The target is a nucleotidyltransferase domain-containing protein from Betaproteobacteria.

Target sequence: MSKTDILKIEALKHLLQADENLELAVLVGSRALDVATQHSDWDIAVRWKKGIKGLVRLEYSEALKQNIADVITIHQDQIDLIDMTTARLAMRAVIAEEGVMLKGDDTLAWSHFLTQTWGELEDYYWRKHHAA

Starting antibody Fv, with heavy (HC) and light (LC) chains each numbered sequentially: VH: EVQLQQSGPELVQPGASVKISCKTSGYTPTDYETHWVKQSHGKSLEWIGGIDTDDGEASYKQSFKDKATLTVDKSSSTAYMELNSLTSEDSAVYYCATNNAKYWGQGTLVTVSA VL: DILLTQSPAILSVSPGERVSFSCRASQSVETFLHWFQQRINGSPRLLIEYARFPASGIPSRFSGSGSGTDFTLTINSVESEDIADYYCQQLEDDTETFGSGTKLEIK

Predicted starting complex, target first:
């Protein structure tokens, strides 16, 4: 991983950990797998605290993209925010298996996310195995 | 809490070598580096280099590459900096610090007497 | 090397005043700049990380701003314990250069 990407990830951790409305933040995609190019997107999965929903969640998400762009000196269109509460099982599996934690790794929220995702993956593979 | 304890002050002759220790105690994250910083009297701070405490890989500012040697003893959680061929220009306080710069040693005064 | 120029060399203010420290880089360091405090006979103390984020345990009167080449450390109401030297450090390249420092004096 380049020094620049390391510094950007550490700066992101500071930004995200300071946001009192976020429970979880996880880096995914090519940046998390250390196969990114200079033009690769920054894919960040987030979970907002309970009660932050609807239009408020959208406003907070748009403000967060702007703050990320400012902190790591990139164009906002290079940032992809993924909402962990609406993500499908395949994406949740990627987050759980490949994600680099930015905020919330030692919390009950993260433990619950992992437990739920693992349970749904086992159930999915059990049903697929027995569908024949 | 993390604490860095450095070895005591050194009074040495020109041309000699000195080895400064920096022992880390308390809880540490699994991936940290020890960095070394020089401060001549009344002057600013100058980064010397850093060493990965897991694999012992070191990096140096070019101007210190032939002056300083960084090592680590992982079993004792102690990092070392050796300064060779000392001159009066090497008289300074030397600090160790974690790579996030949150924790610093108390400093080691090195005086190179004529 | 990326040069960091701190100005002024000495700031002399009264308790309770707002004071600002300037750090200018010879080329862009993006947001990769830290601020340190060093009291007499003390070790450096990290104040601000990545231009704008206070380190753990730092009083709320300290704040940082800027990006690129121009950076500011601000104390919004100076206290007597703030008598110290203040340094900026860039991390954008491998030289990790420190600024020349600004000394804060309290009248």
């Amino acid at each position: 991983m380049s020094k620049t990407d390391i510094l950007k990830i550490e700066a992101l951790k500071h930004l995200l950990q300071a946001d009192e409305n976020l429970e979880l933040a996880v880096l995914v995609g090519s940046r998390a797998l250390d196969v990114a190019t200079q033009h690769s997107d920054w894919d960040i999965a987030v979970r907002w605290k309970k009660g932050i929903k609807g239009l408020v969640r959208l406003e907070y998400s748009e403000a967060l993209k702007q703050n990320i762009a400012d902190v790591i000196t990139i164009h906002q269109d290079q940032i992809d925010l993924i909402d962990m509460t609406t993500a499908r099982l395949a994406m949740r599996a990627v987050i759980a298996e490949e994600g680099v934690m930015l905020k919330g790794d030692d919390t009950l929220a993260w433990s619950h996310f992992l437990t739920q995702t693992w349970g749904e993956l086992e159930d999915y593979y059990w049903r697929k195995h027995h569908a024949a | 809490e993390v604490q860095l304890q450095q070895s005591g002050p050194e009074l040495v002759q020109p041309g000699a070598s000195v080895k400064i220790s920096c022992k880390t105690s308390g809880y540490t994250p699994t991936d940290y580096e020890t960095h070394w910083v020089k401060q001549s009297h009344g002057k600013s701070l100058e980064w010397i280099g850093g060493i990965d405490t897991d694999d012992g890989e070191a990096s140096y500012k070019q101007s210190f590459k032939d002056k300083a040697t960084l090592t680590v003893d992982k079993s004792s959680s102690t990092a070392y900096m050796e300064l060779n061929s000392l001159t009066s220009e090497d008289s300074a306080v030397y600090y160790c610090a974690t790579n996030n710069a949150k924790y610093w040693g108390q400093g080691t005064l090195v005086t190179v007497s004529a | 090397d990326i040069l960091l120029t701190q100005s002024p060399a000495i700031l002399s203010v009264s308790p309770g005043e707002r004071v600002s420290f300037s750090c200018r880089a010879s080329q862009s360091v993006e947001t990769f700049l830290h601020w340190f405090q060093q009291r007499i006979n003390g070790s450096p103390r990290l104040l601000i990380e990545y231009a704008r984020f206070p380190a753990s345990g730092i009083p709320s009167r300290f704040s940082g701003s800027g990006s690129g080449t121009d950076f500011t450390l601000t104390i919004n109401s100076v206290e007597s314990e703030d008598i110290a030297d203040y340094y900026c450090q860039q991390l954008e390249d491998d030289t990790e250069t420190f600024g020349s420092g600004t000394k804060l004096e309290i009248k």

All structures and outcomes here are a model's predictions, and none has been checked by experiment.

The first mutant was LC F32Y, in CDR-L1, where the phenylalanine rested against the target's Leu7 and Lys8. Predicted affinity decreased sharply, and the model could no longer place the antibody with confidence. Tyrosine adds only a hydroxyl, so this spot may have had little room for a longer, more polar side chain.

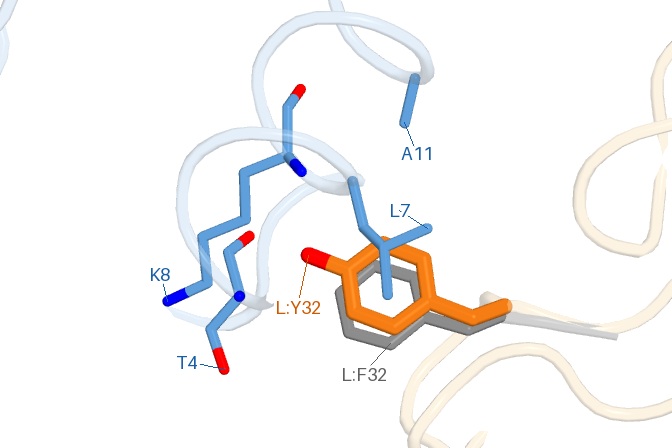
LC F32Y overlaid on the earlier pose near target Leu7 and Lys8, with the old side chain in gray, the new one in orange and target residues in blue. Here and below, any dashes link polar atoms that lie close in one sampled model; the text goes by what most predictions agree on, which may be fewer bonds.

LC F32L swapped the same ring, with its contacts to target Leu7 and Lys8, for an aliphatic group. Computed binding went up, and this mutant became the baseline. The leucine kept the contact with Leu7, while Lys8 formed a salt bridge with LC Glu30. A smaller hydrophobe probably left the lysine freer to pair up, outweighing the loss of LC Glu49's packing on target His14 and of LC Leu91's backbone hydrogen bond to target Lys3.

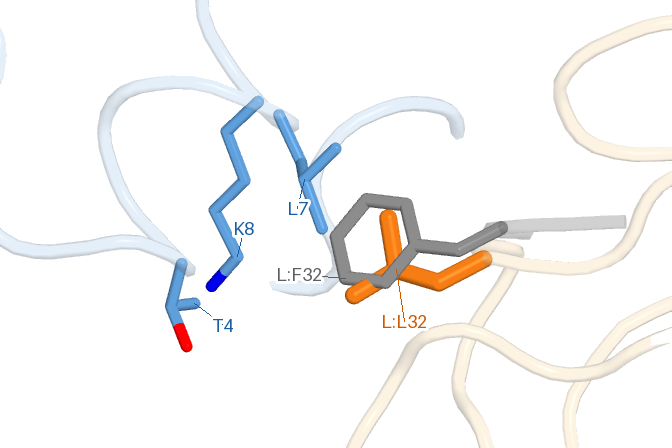
LC F32L beside target Thr4, Leu7 and Lys8.

LC F53L made the same substitution in CDR-L2, where the ring covered target His14, Leu15 and Val71. This mutant was expected to be a much weaker binder. Leucine still reached His14 and Val71 but not Leu15, and LC Tyr50 slipped off His14. New contacts to that histidine from LC Glu49 and the backbone of LC Pro54 did not compensate, suggesting that this patch needed the breadth of a ring.

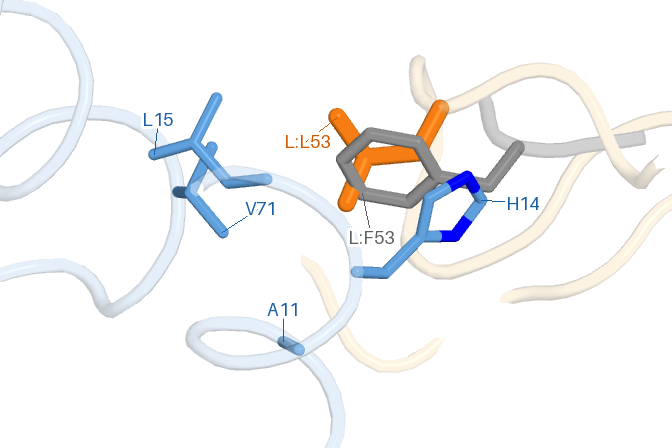
LC F53L with target His14, Leu15 and Val71.

HC D55T replaced a CDR-H2 aspartate that had no lasting contact with the target. The mutation was predicted to be neutral and was not kept. The threonine made no lasting contact either, which probably explains why removing the charge mattered so little.

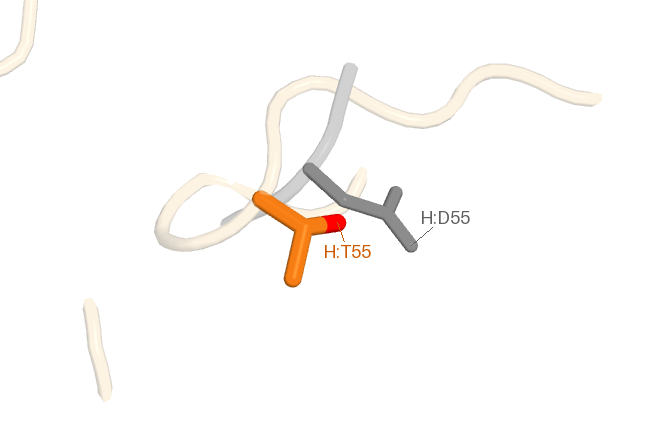
HC D55T, with no target residue near enough to show.

LC E49L altered a framework glutamate that hydrogen-bonded to target His14. By the model, the mutant was far less likely to bind. No reliable binding pose emerged. Leucine's side chain cannot form hydrogen bonds, so the histidine may have been left without a polar partner.

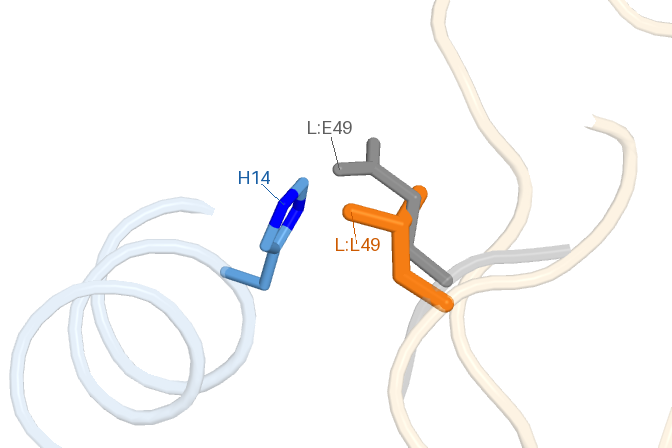
LC E49L overlaid on the earlier pose, next to target His14.

LC T31V + F53S combined changes in CDR-L1 and CDR-L2. The threonine had hydrogen-bonded to the backbone of target Val71, and the phenylalanine had lain across His14, Leu15 and Val71. Computed binding went down steeply, leaving the pose uncertain. Valine lacks threonine's hydroxyl and serine offers little nonpolar surface, so either mutation could have been responsible.

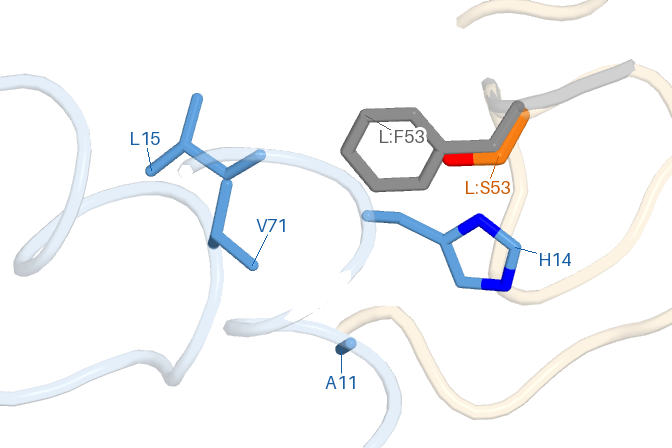
LC F53S overlaid on the earlier pose, with target His14, Leu15 and Val71.

In LC R52S + L91D, both original residues made only glancing contacts: the CDR-L2 arginine with target Asp70 and Val71, and the CDR-L3 leucine with target Lys3 and Leu7. The pair was predicted to be strongly deleterious, and the model found no convincing complex. Such light contacts hardly explain the loss. A charge beside the nonpolar Leu7 may have been costly, but the two mutations were not tested separately.

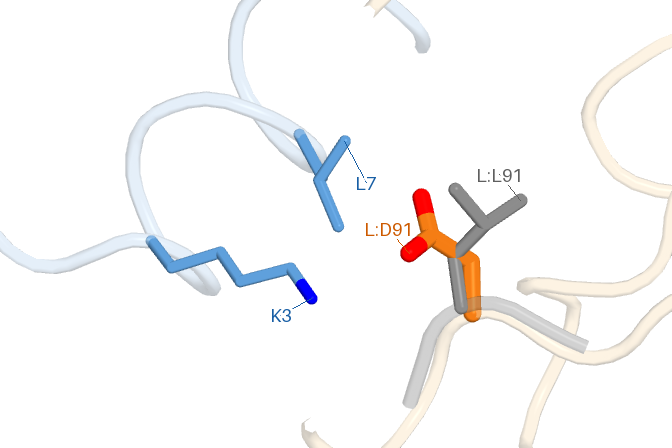
LC L91D overlaid on the earlier pose, near target Lys3 and Leu7.

LC Y50W enlarged a CDR-L2 tyrosine that sat against Leu7, Glu10, Ala11 and His14 on a target helix. Predicted affinity decreased greatly, with no dependable pose to inspect. The tyrosine may already have filled this space, leaving no room for tryptophan's double ring.

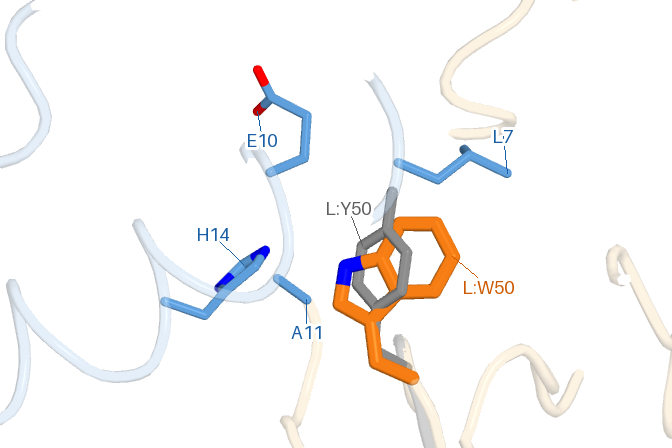
LC Y50W overlaid on the earlier pose, against target Leu7, Glu10, Ala11 and His14.

LC E30D shortened the CDR-L1 glutamate that paired with target Lys8 and leaned on Thr73. Computed binding stayed about level, and the baseline kept its glutamate. Aspartate preserved both interactions, presumably because the flexible lysine could meet an acid of either length.

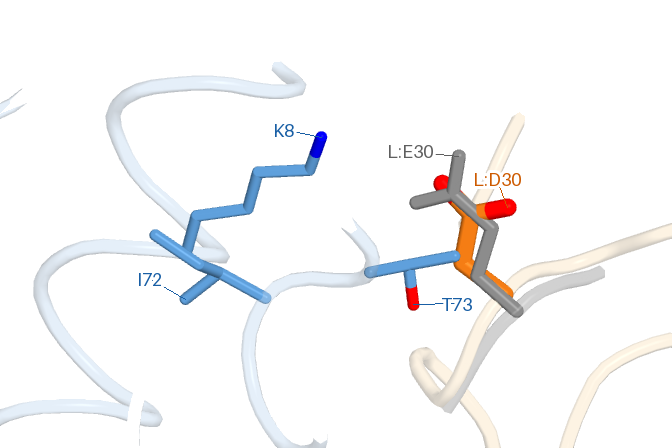
LC E30D with target Lys8, Ile72 and Thr73.

LC E49Q + R52F changed the glutamate bonded to target His14, along with the arginine that grazed target Asp70 and Val71. The result was expected to be a far weaker binder, and its position on the target was unresolved. Glutamine can still form hydrogen bonds, so His14 may have preferred a charged partner, which would also fit LC E49L. The new phenylalanine could equally have been at fault.

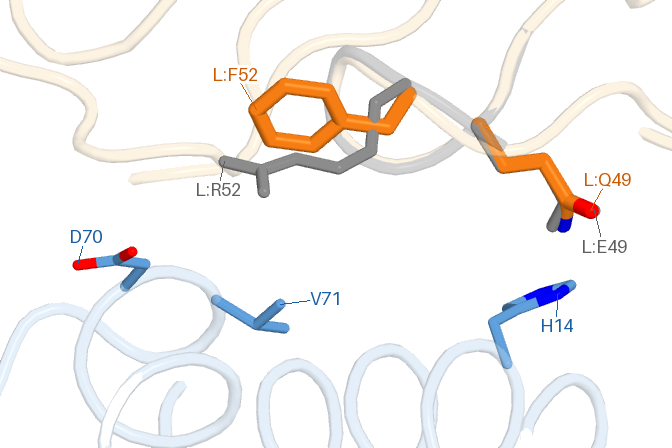
LC E49Q + R52F overlaid on the earlier pose, with target His14, Asp70 and Val71.

LC D94R + E96F replaced two CDR-L3 acids, both salt-bridged to target Lys3. The model rated this mutant less likely to bind. The arginine lay against Lys3, bringing like charges together, and the phenylalanine found no consistent contact. HC Glu33 picked up a salt bridge to the lysine, but apparently could not make up for the less acidic surroundings.

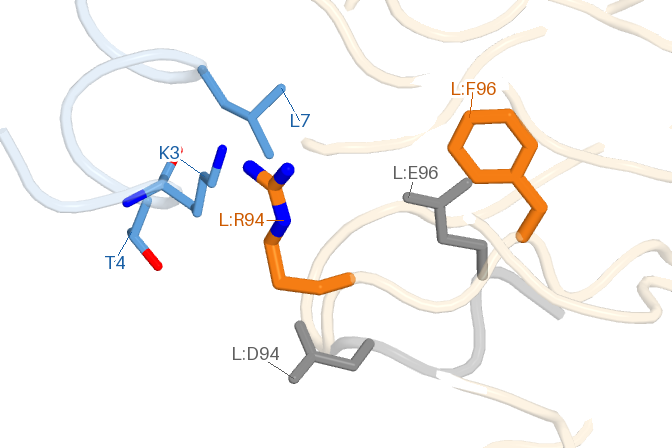
LC D94R + E96F near target Lys3, Thr4 and Leu7.

LC L91I exchanged the leucine that brushed target Lys3 and Leu7 for its isomer. Predicted affinity decreased. The isoleucine actually packed against Leu7, so the contacts do not account for the drop. Branching closer to the backbone may have suited this loop poorly.

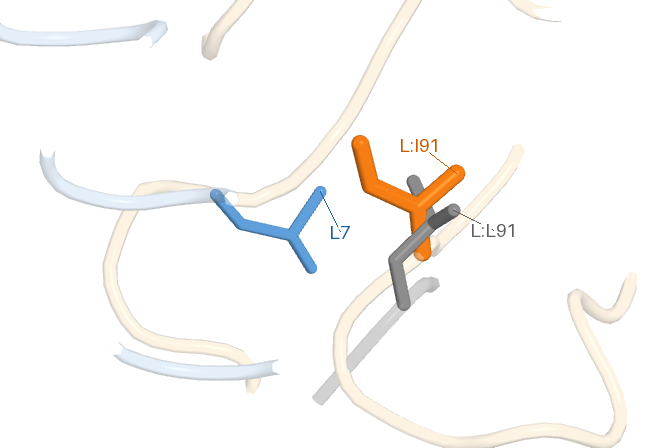
LC L91I beside target Leu7.

LC L91V + D94T changed that same lightly engaged leucine and removed the aspartate paired with target Lys3. The combination was predicted to be deleterious. Valine only skimmed target Leu7, and threonine made no stable contact. The lost salt bridge or valine's isoleucine-like branching could each have contributed.

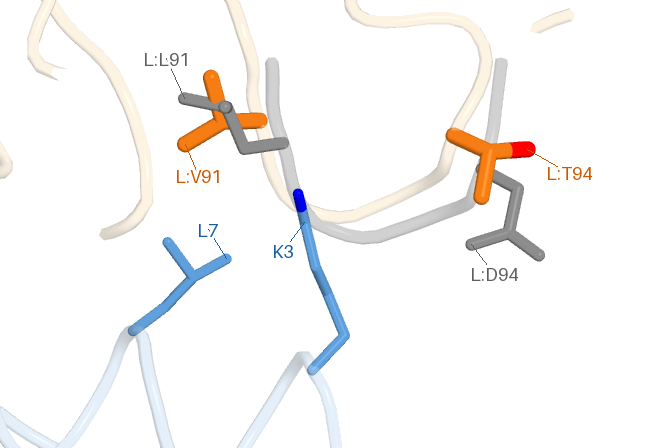
LC L91V + D94T with target Lys3 and Leu7.

LC Y50W + E92F again replaced the tyrosine lying along target Leu7, Glu10, Ala11 and His14, this time together with a CDR-L3 glutamate that just reached target Thr4. Computed binding went down heavily, and no trustworthy pose was found. LC Y50W had done the same alone, so this showed only that LC E92F did not rescue it.

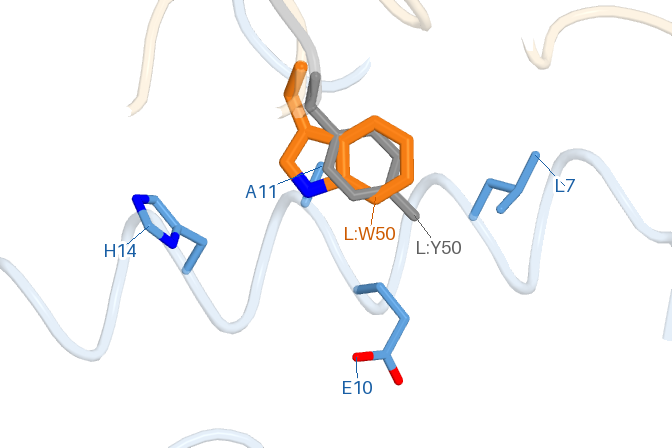
LC Y50W with target Leu7, Glu10, Ala11 and His14.

LC A55S + T95V changed a residue in CDR-L2 and another in CDR-L3, neither in regular contact with the target. Predicted affinity increased, and the pair joined the baseline. The new residues also stayed off the target, but LC Leu91 regained its backbone hydrogen bond to target Lys3 and settled against Leu7. The benefit was probably indirect, perhaps through loop shape, and cannot be assigned to either mutation alone.

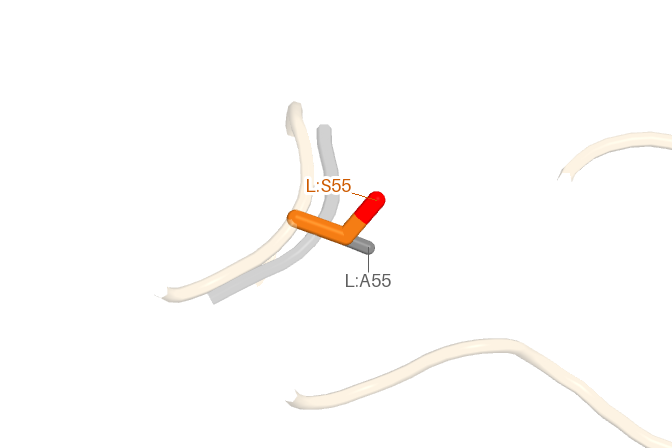
LC A55S, with no target residue close enough to appear.

The best design overall carried LC F32L + A55S + T95V. It had a confidently modelled interface and was expected to be a much stronger binder than the starting antibody.

Final sequence: VH: EVQLQQSGPELVQPGASVKISCKTSGYTPTDYETHWVKQSHGKSLEWIGGIDTDDGEASYKQSFKDKATLTVDKSSSTAYMELNSLTSEDSAVYYCATNNAKYWGQGTLVTVSA VL: DILLTQSPAILSVSPGERVSFSCRASQSVETLLHWFQQRINGSPRLLIEYARFPSSGIPSRFSGSGSGTDFTLTINSVESEDIADYYCQQLEDDVETFGSGTKLEIK

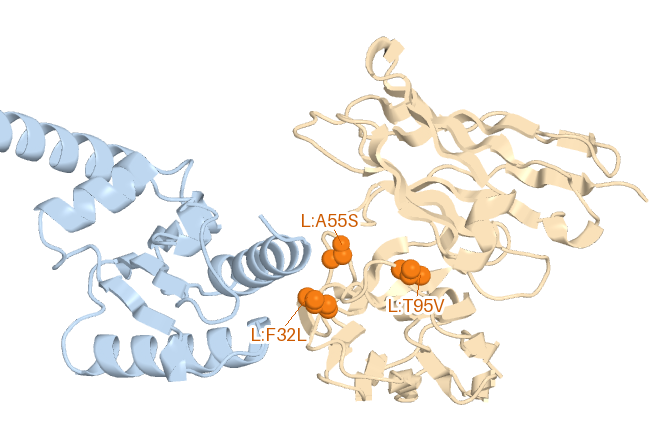
The final complex, with the target in pale blue, the antibody in pale orange and the mutated side chains as orange spheres.

Against this target, the predictions favor a light-chain surface with closely fitted hydrophobic residues. That means a compact leucine at LC 32 and another at LC 91 against target Leu7, tyrosine at LC 50 along the helix from Leu7 to His14, and phenylalanine at LC 53 over His14, Leu15 and Val71.

Around that core, they favor polar partners: either acid at LC 30 for target Lys8, threonine at LC 31 for the Val71 backbone, and glutamate at LC 49 for His14. Target Lys3 was held by LC Glu96 and the backbones of LC Leu91 and Asp93, although its earlier salt bridge to LC Asp94 was absent from the final interface. The model's results argue against enlarging the rings at LC 32 or 50, shrinking the one at LC 53, putting β-branched residues at LC 91, or stripping away the acids that face His14 and Lys3.